Biochemist: This site on the ribonuclease VapC, from a Solirubrobacterales bacterium, mixes oily side chains with acidic and polar ones. How does a binder cover the first kind while satisfying the second?

The target is: MIVVDSSVWIDFLRQAGTPQESELVELAGSDHDVALTGSILTEVLRGCDSDSEAEQIGQHLLNFTVLEPESELEYLRAAQVFREARSRGVTVHGLGDLLVASACLSKDAWLLHNDRDFDNLAAVSDLKIWKPTA

The starting 70-residue minibinder is: QKITKEELEEIIKEFKQYIKDVREELKEELEEKENVTEEDIEKADRLIRILTKFENLFIRKVVRKYKKQQ

Computed backbone of the complex, before any changes:
């Protein structure tokens, strides 16, 4: 399972031409399980210019696996991930990033991202980063 | 579950019809506006490009699945 962060979905929507965007296209055409979280979905759709755009983009995103929290323990893990990272000199600035990281750890999933905060977090945690092949 | 050639062709046809329907809907919305700007047209075109990108992803996945079954 590969969770694709909002930073990569936004690159895809903007046609930014990043390696992460190209990797998303490769993974979506493959047998890999491409997933996102509810917080990723919210973050992508809050950037839409209209309710109509959000509905149509949302319907397409909902064709991928959408991870729901297994229980309230996933939120407790997100808070613990923040404290453990901070104790090792890494401060994660976004609540959304903590929720994405907690979801990945809960599912033992890989994360495809274009946000340095996840690289910093992975250096001090068990978070697995999916690297573009090219 | 196995996908027949006829089912594959129907799926592709439905995706193409969806884009055509969205394009028509956006055109009607612009025609109802009193003052259509270049920004309004650019936003409509951008949405169509985005939706086309998503459909191409799903078409590619369905075609690959069909070819694997052959």
């Amino acid at each position: 399972m590969i969770v694709v962060d909002s930073s990569v979905w936004i690159d895809f929507l903007r046609q930014a031409g990043t390696p992460q965007e190209s990797e998303l296209v490769e993974l979506a055409g493959s047998d890999h399980d491409v997933a996102l979280t509810g917080s990723i979905l919210t973050e992508v759709l809050r950037g839409c210019d209209s309710d109509s755009e959000a509905e149509q983009i949302g319907q397409h995103l909902l064709n991928f696996t959408v991870l729901e929290p297994e229980s309230e323990l996933e939120y407790l893990r997100a808070a613990q991930v923040f404290r453990e990272a901070r104790s090792r000199g890494v401060t994660v600035h976004g609540l959304g990033d903590l929720l994405v990281a907690s979801a990945c750890l809960s599912k033992d999933a890989w994360l495809l991202h274009n946000d340095r905060d996840f690289d910093n977090l992975a250096a001090v945690s068990d978070l697995k980063i999916w690297k573009p092949t090219a | 579950q196995k996908i027949t050639k006829e089912e594959l062709e129907e799926i592709i046809k439905e995706f193409k019809q969806y884009i055509k329907d969205v394009r028509e809907e956006l055109k009607e919305e612009l025609e109802e506006k009193e003052n259509v700007t270049e920004e309004d047209i650019e936003k409509a075109d951008r949405l169509i490009r985005i939706l086309t990108k998503f459909e191409n992803l799903f078409i590619r996945k369905v075609v690959r699945k069909y070819k694997k079954q052959q």

Structural biologist: It approaches mainly with its second helix, setting hydrophobic residues against target F12, L13, I57 and L61, and basic ones against E21, D31 and E53. All structures and outcomes here are computed, with a predicted interface rather than an experiment deciding each comparison. Every trial mutates the template, the best binder so far.

Biochemist: What does R46→Q do? The arginine forms a salt bridge with target E53.

Structural biologist: The ranking holds level, so the template stays. Glutamine hydrogen-bonds to the backbone of target L13 instead, perhaps an even trade.

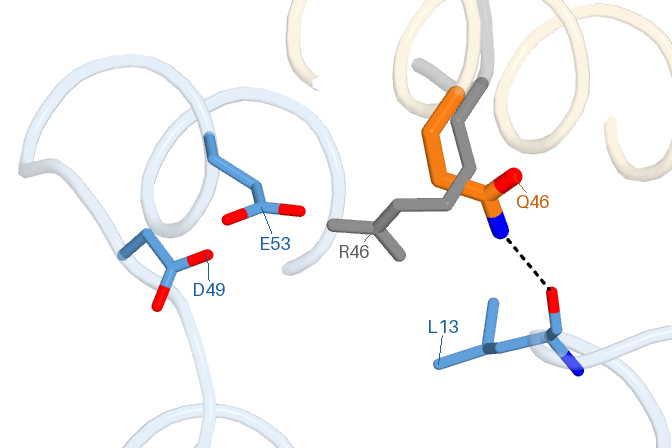
R46→Q near target L13, D49 and E53, with the old side chain gray, the new one orange and target residues blue. Dashes in these pictures mark polar contacts in a single prediction; the description keeps to bonds found in a majority of the models.

Biochemist: Next door, L47 rests against target E53. What about L47→F?

Structural biologist: It ranks worse and is dropped. The complex cannot be placed reliably, so poor accommodation of the ring is only a guess.

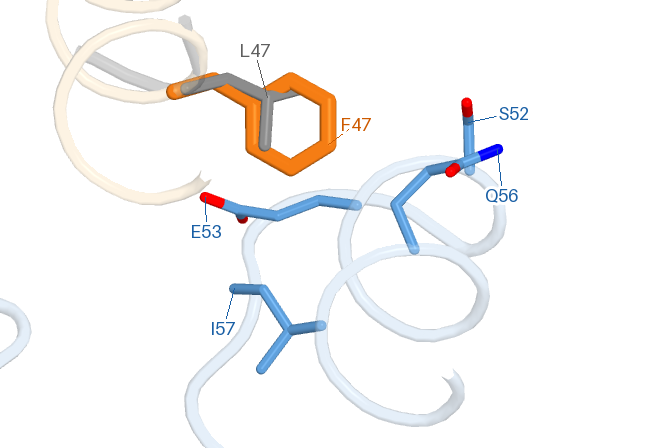
L47→F beside target S52, E53, Q56 and I57.

Biochemist: And L51→I, where leucine contacts target Q56?

Structural biologist: Predicted affinity is about the same, and leucine stays. Isoleucine still meets Q56, as binder L47 now does too. Either branching pattern seems to fit.

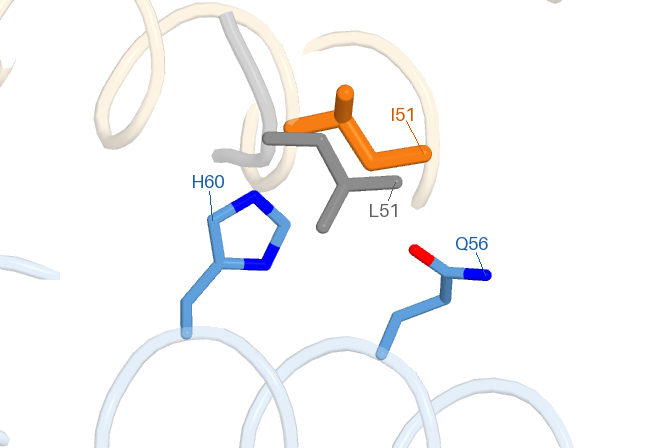
L51→I with target Q56 and H60.

Biochemist: K43 only grazes target D49. What happens with K43→R?

Structural biologist: There is no real change, and it is not kept. Arginine also just brushes D49, probably too peripheral for the type of positive group to matter.

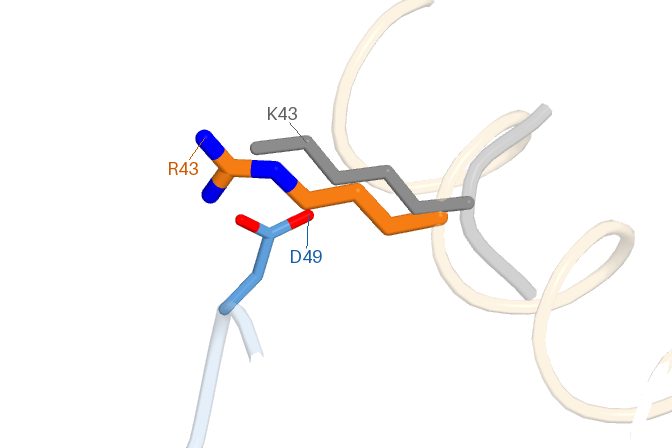
K43→R near target D49.

Biochemist: How does L47→Q fare, replacing the leucine against target E53?

Structural biologist: Predicted affinity is lower, so the template stands. No dependable pose emerges. Since both an amide and an aromatic ring lose, leucine's combination of size and hydrophobicity may matter.

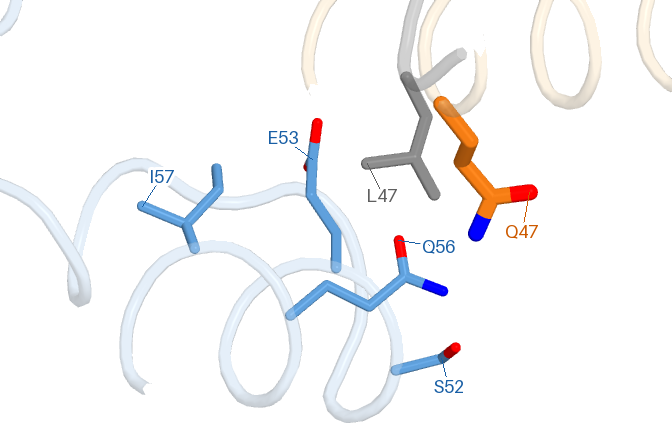
L47→Q beside target S52, E53, Q56 and I57.

Biochemist: Now L47→Y with L57→A. L47 meets target E53, while L57 lies against target F12, V25 and A28.

Structural biologist: The pair ranks worse and is discarded, again with an uncertain pose. Tyrosine could crowd its neighbours and alanine could leave a hydrophobic gap, but their effects cannot be separated.

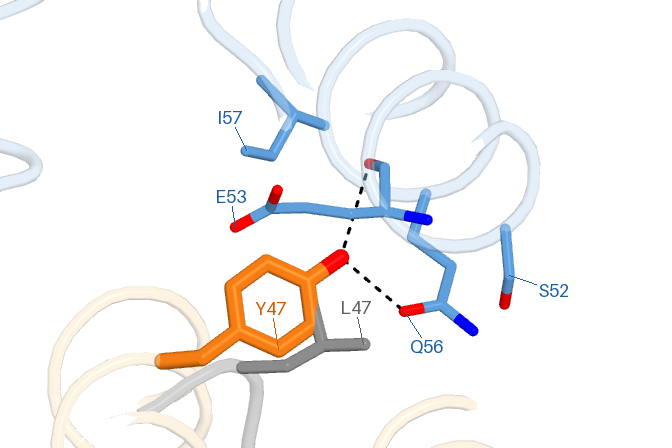
L47→Y with target S52, E53, Q56 and I57.

Biochemist: What of F58→K? That phenylalanine makes only glancing contact with target N63.

Structural biologist: It ranks better and becomes the template. Lysine merely skims target H60 and N63, and binder K53 loses its hydrogen bond to the target F12 backbone, so the contacts don't explain the gain. A charged side chain may simply suit this edge better than an oily ring.

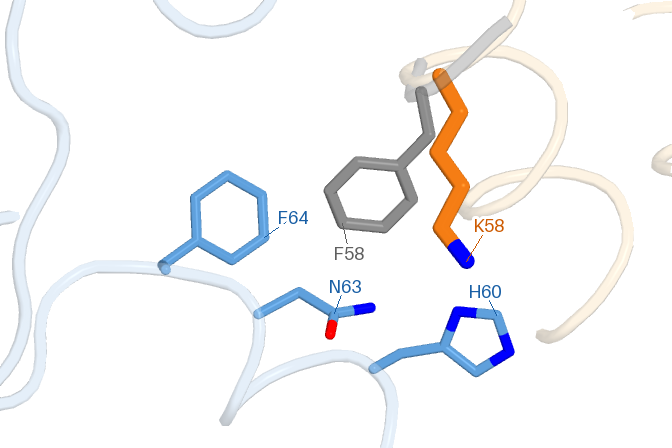
F58→K near target H60, N63 and F64.

Biochemist: And L57→I, at the leucine covering target F12, V25 and A28?

Structural biologist: The ranking is essentially unchanged, so it is not adopted. Isoleucine covers the same patch. Binder K53 regains its backbone bond and binder E55 hydrogen-bonds to target H60, but some packing elsewhere is lost, possibly cancelling the benefit.

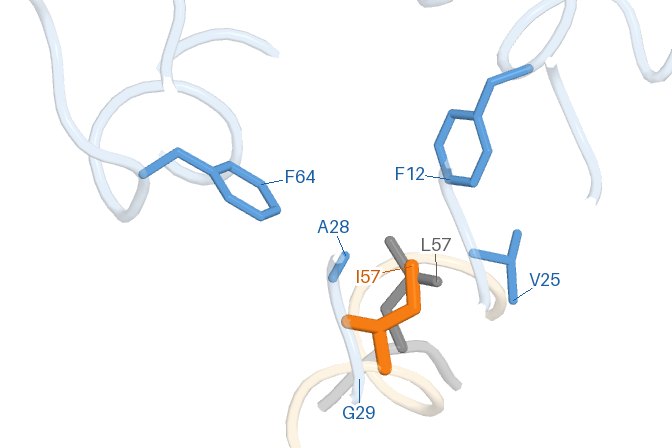
L57→I among target F12, V25, A28, G29 and F64.

Biochemist: What does L51→H do to the leucine's contact with target Q56?

Structural biologist: Predicted affinity is higher, and H51 joins K58 in the template. Histidine lies against target Q56 and H60 and hydrogen-bonds to both, while binder F54 gains target F64 and loses target I57. Reaching both polar neighbours may help, though other contacts rearrange too.

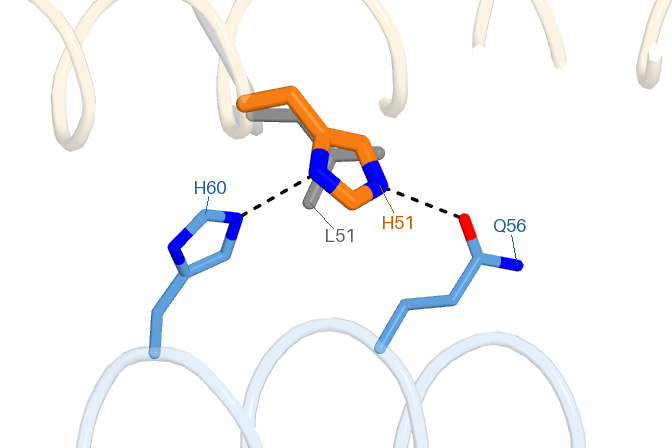
L51→H with target Q56 and H60.

Biochemist: K53 touches target F12 and Q15 and pairs with E21. How about K53→R?

Structural biologist: It ranks level, and lysine remains. Arginine keeps those contacts and adds a hydrogen bond to the F12 backbone, while binder R49 leaves Q15. Either long, positive side chain appears to serve.

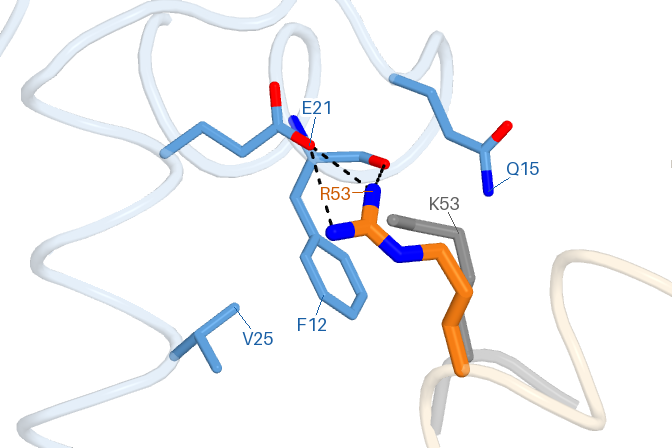
K53→R with target F12, Q15, E21 and V25.

Biochemist: Then F54→T. The ring sits among target F12, L13, H60, L61 and F64.

Structural biologist: That ranks far worse and is rejected. The prediction settles on no trustworthy arrangement. Small, polar threonine presumably cannot fill this largely hydrophobic pocket as phenylalanine does.

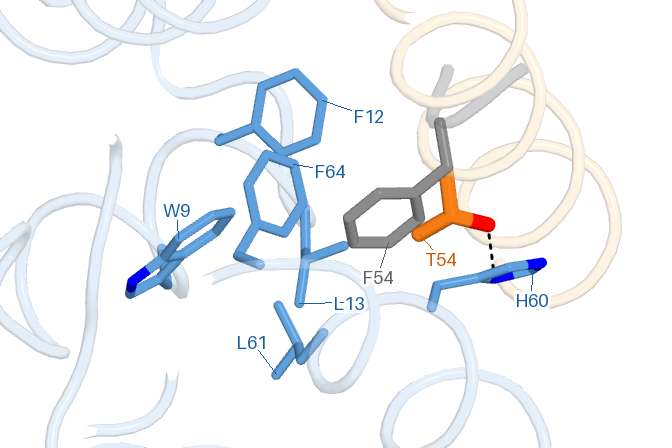
F54→T amid target W9, F12, L13, H60, L61 and F64.

Biochemist: What does L47→F do in the present template, where leucine still meets target E53?

Structural biologist: Predicted affinity is much lower, so L47 stays. The ring contacts target E53 and Q56, but binder F54 loses target F64. Extra bulk here may disturb how the helix seats farther along.

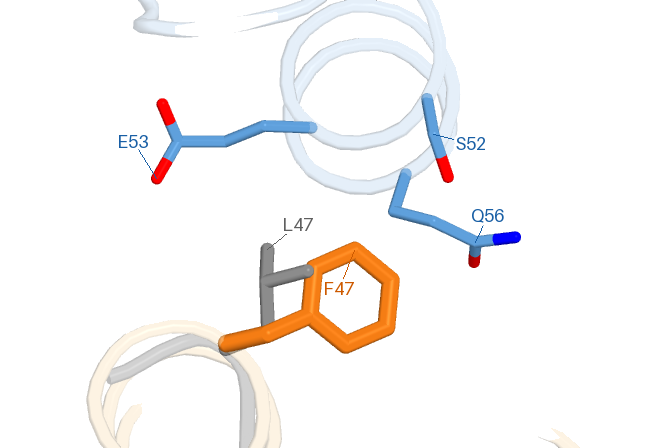
L47→F against target S52, E53 and Q56.

Biochemist: And R64→V? The arginine touches target G29 and engages E26 through a salt bridge and a backbone hydrogen bond.

Structural biologist: This one ranks worse and is set aside. Valine keeps only the G29 contact. It has neither charge nor a side-chain hydrogen-bond donor for E26, which likely accounts for the loss.

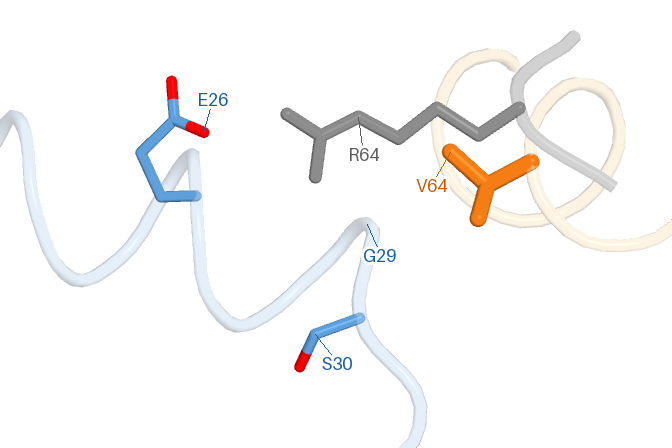
R64→V near target E26, G29 and S30.

Biochemist: K61 also leans on target G29. What about K61→Q?

Structural biologist: Predicted affinity is lower, and lysine is retained. Glutamine moves to target A28. Some packing is gained elsewhere, but binder R64 loses both links to target E26, so the cost may be indirect.

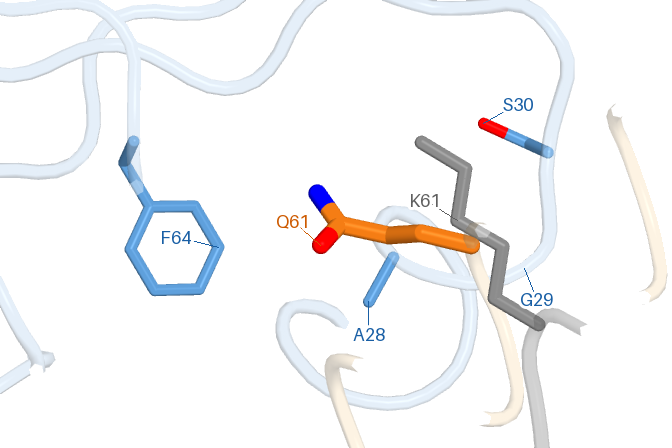
K61→Q with target A28, G29, S30 and F64.

Biochemist: How does F54→Y go, in the pocket of target F12, L13, H60, L61 and F64?

Structural biologist: It ranks much worse, leaving the template as it is. With no reliable pose I can only infer why: the added hydroxyl may lack room or a hydrogen-bond partner. Aromatic character alone seems insufficient.

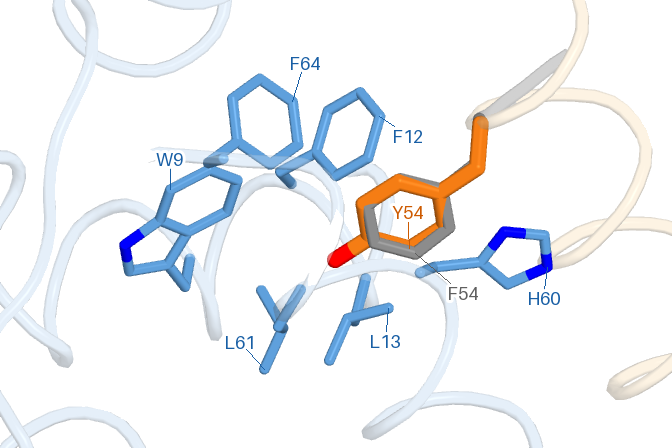
F54→Y amid target W9, F12, L13, H60, L61 and F64.

Biochemist: Take L57→I with R60→M. L57 covers target F12, V25 and A28, while R60 touches V25 and forms a salt bridge with E26.

Structural biologist: Together they rank better, and both enter the template. Isoleucine keeps the same partners, and methionine gives up the salt bridge to lie against target G29. Binder K53 and R64 gain hydrogen bonds to the backbones of target F12 and G29, respectively. Glycine's lack of a side chain may let methionine nestle close. L57→I alone was neutral in an earlier template, but R60→M is untested alone, so the credit belongs to the pair.

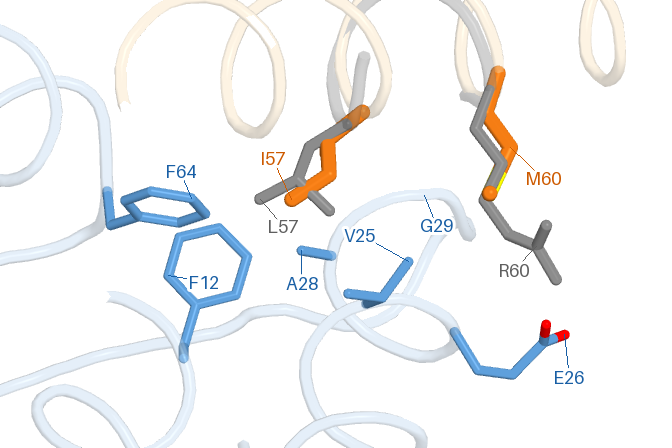
L57→I and R60→M with target F12, V25, E26, A28, G29 and F64.

Biochemist: What about H51→V with K53→R? H51 hydrogen-bonds to target Q56 and H60. K53 bonds to the target F12 backbone, touches F12 and Q15, and pairs with E21.

Structural biologist: Predicted affinity hardly moves, and neither is carried forward. Arginine reproduces lysine's contacts. Valine rests against Q56 and H60 without hydrogen bonds, while binder Y18 gains one to Q56. So histidine's bonds look replaceable in this combination, and covering both residues may matter as much.

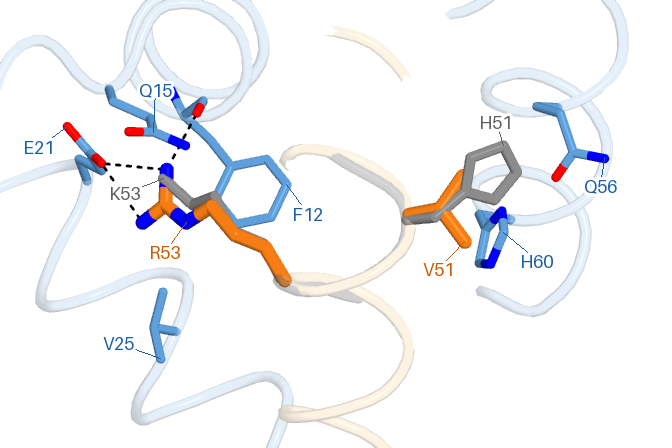
K53→R and H51→V with target F12, Q15, E21, V25, Q56 and H60.

Biochemist: And K43→H with F54→M? K43 brushes target D49, and F54 contacts target F12, L13, H60, L61 and F64.

Structural biologist: The combination ranks far worse and is dropped. Histidine reaches target E53, while methionine holds only F12 and H60. An underfilled pocket would fit the other results at position 54, though K43→H could contribute.

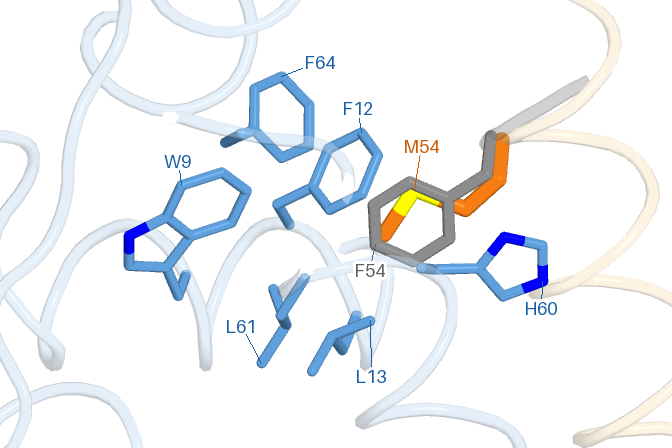
F54→M amid target W9, F12, L13, H60, L61 and F64.

Biochemist: What happens with K61→P, at the lysine beside target G29?

Structural biologist: Predicted affinity is far lower, so K61 stays. Proline still touches G29, but the binder shifts. Its I57 leaves target V25, its M60 leaves G29, and its K53 loses the bond to the target F12 backbone. Proline lacks the backbone NH that a helix needs and probably distorts this one.

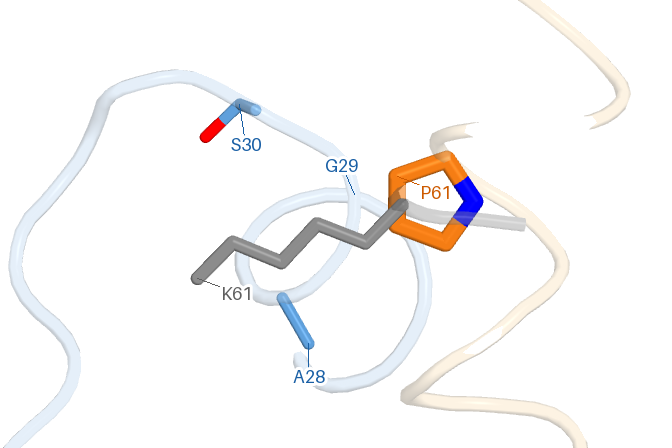
K61→P near target A28, G29 and S30.

Biochemist: Which design comes out best overall?

Structural biologist: The template carrying L51→H, L57→I, F58→K and R60→M. It ranks far better than the start, and its interface is confidently predicted.

Its sequence is: QKITKEELEEIIKEFKQYIKDVREELKEELEEKENVTEEDIEKADRLIRIHTKFENIKIMKVVRKYKKQQ

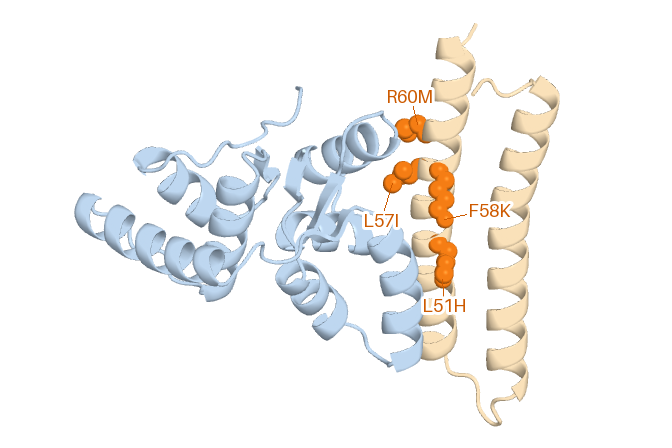
The whole final complex, with the target pale blue, the binder pale orange and side chains that differ from the start as orange spheres.

Biochemist: So what does this target want from a binder?

Structural biologist: The predictions favor a hydrophobic centre on an unbroken helix. That means phenylalanine at binder position 54, against target F12, L13, H60, L61 and F64, with leucine at 47 and a branched aliphatic residue at 57. Binder I50 and Y18 also make contacts but are untested.

Around that centre, they favor histidine at 51 by target Q56 and H60, although valine holds level alongside R53. They also favor lysine or arginine at 53 for target E21, arginine at 64 for target E26, lysine at 58 and 61, and methionine at 60 together with I57. Binder K68 pairs with target D31, also untested, while positions 43 and 46 tolerate the single swaps tried.

They argue against rings or glutamine at 47, threonine, tyrosine and probably methionine at 54, glutamine or especially proline at 61, and valine at 64.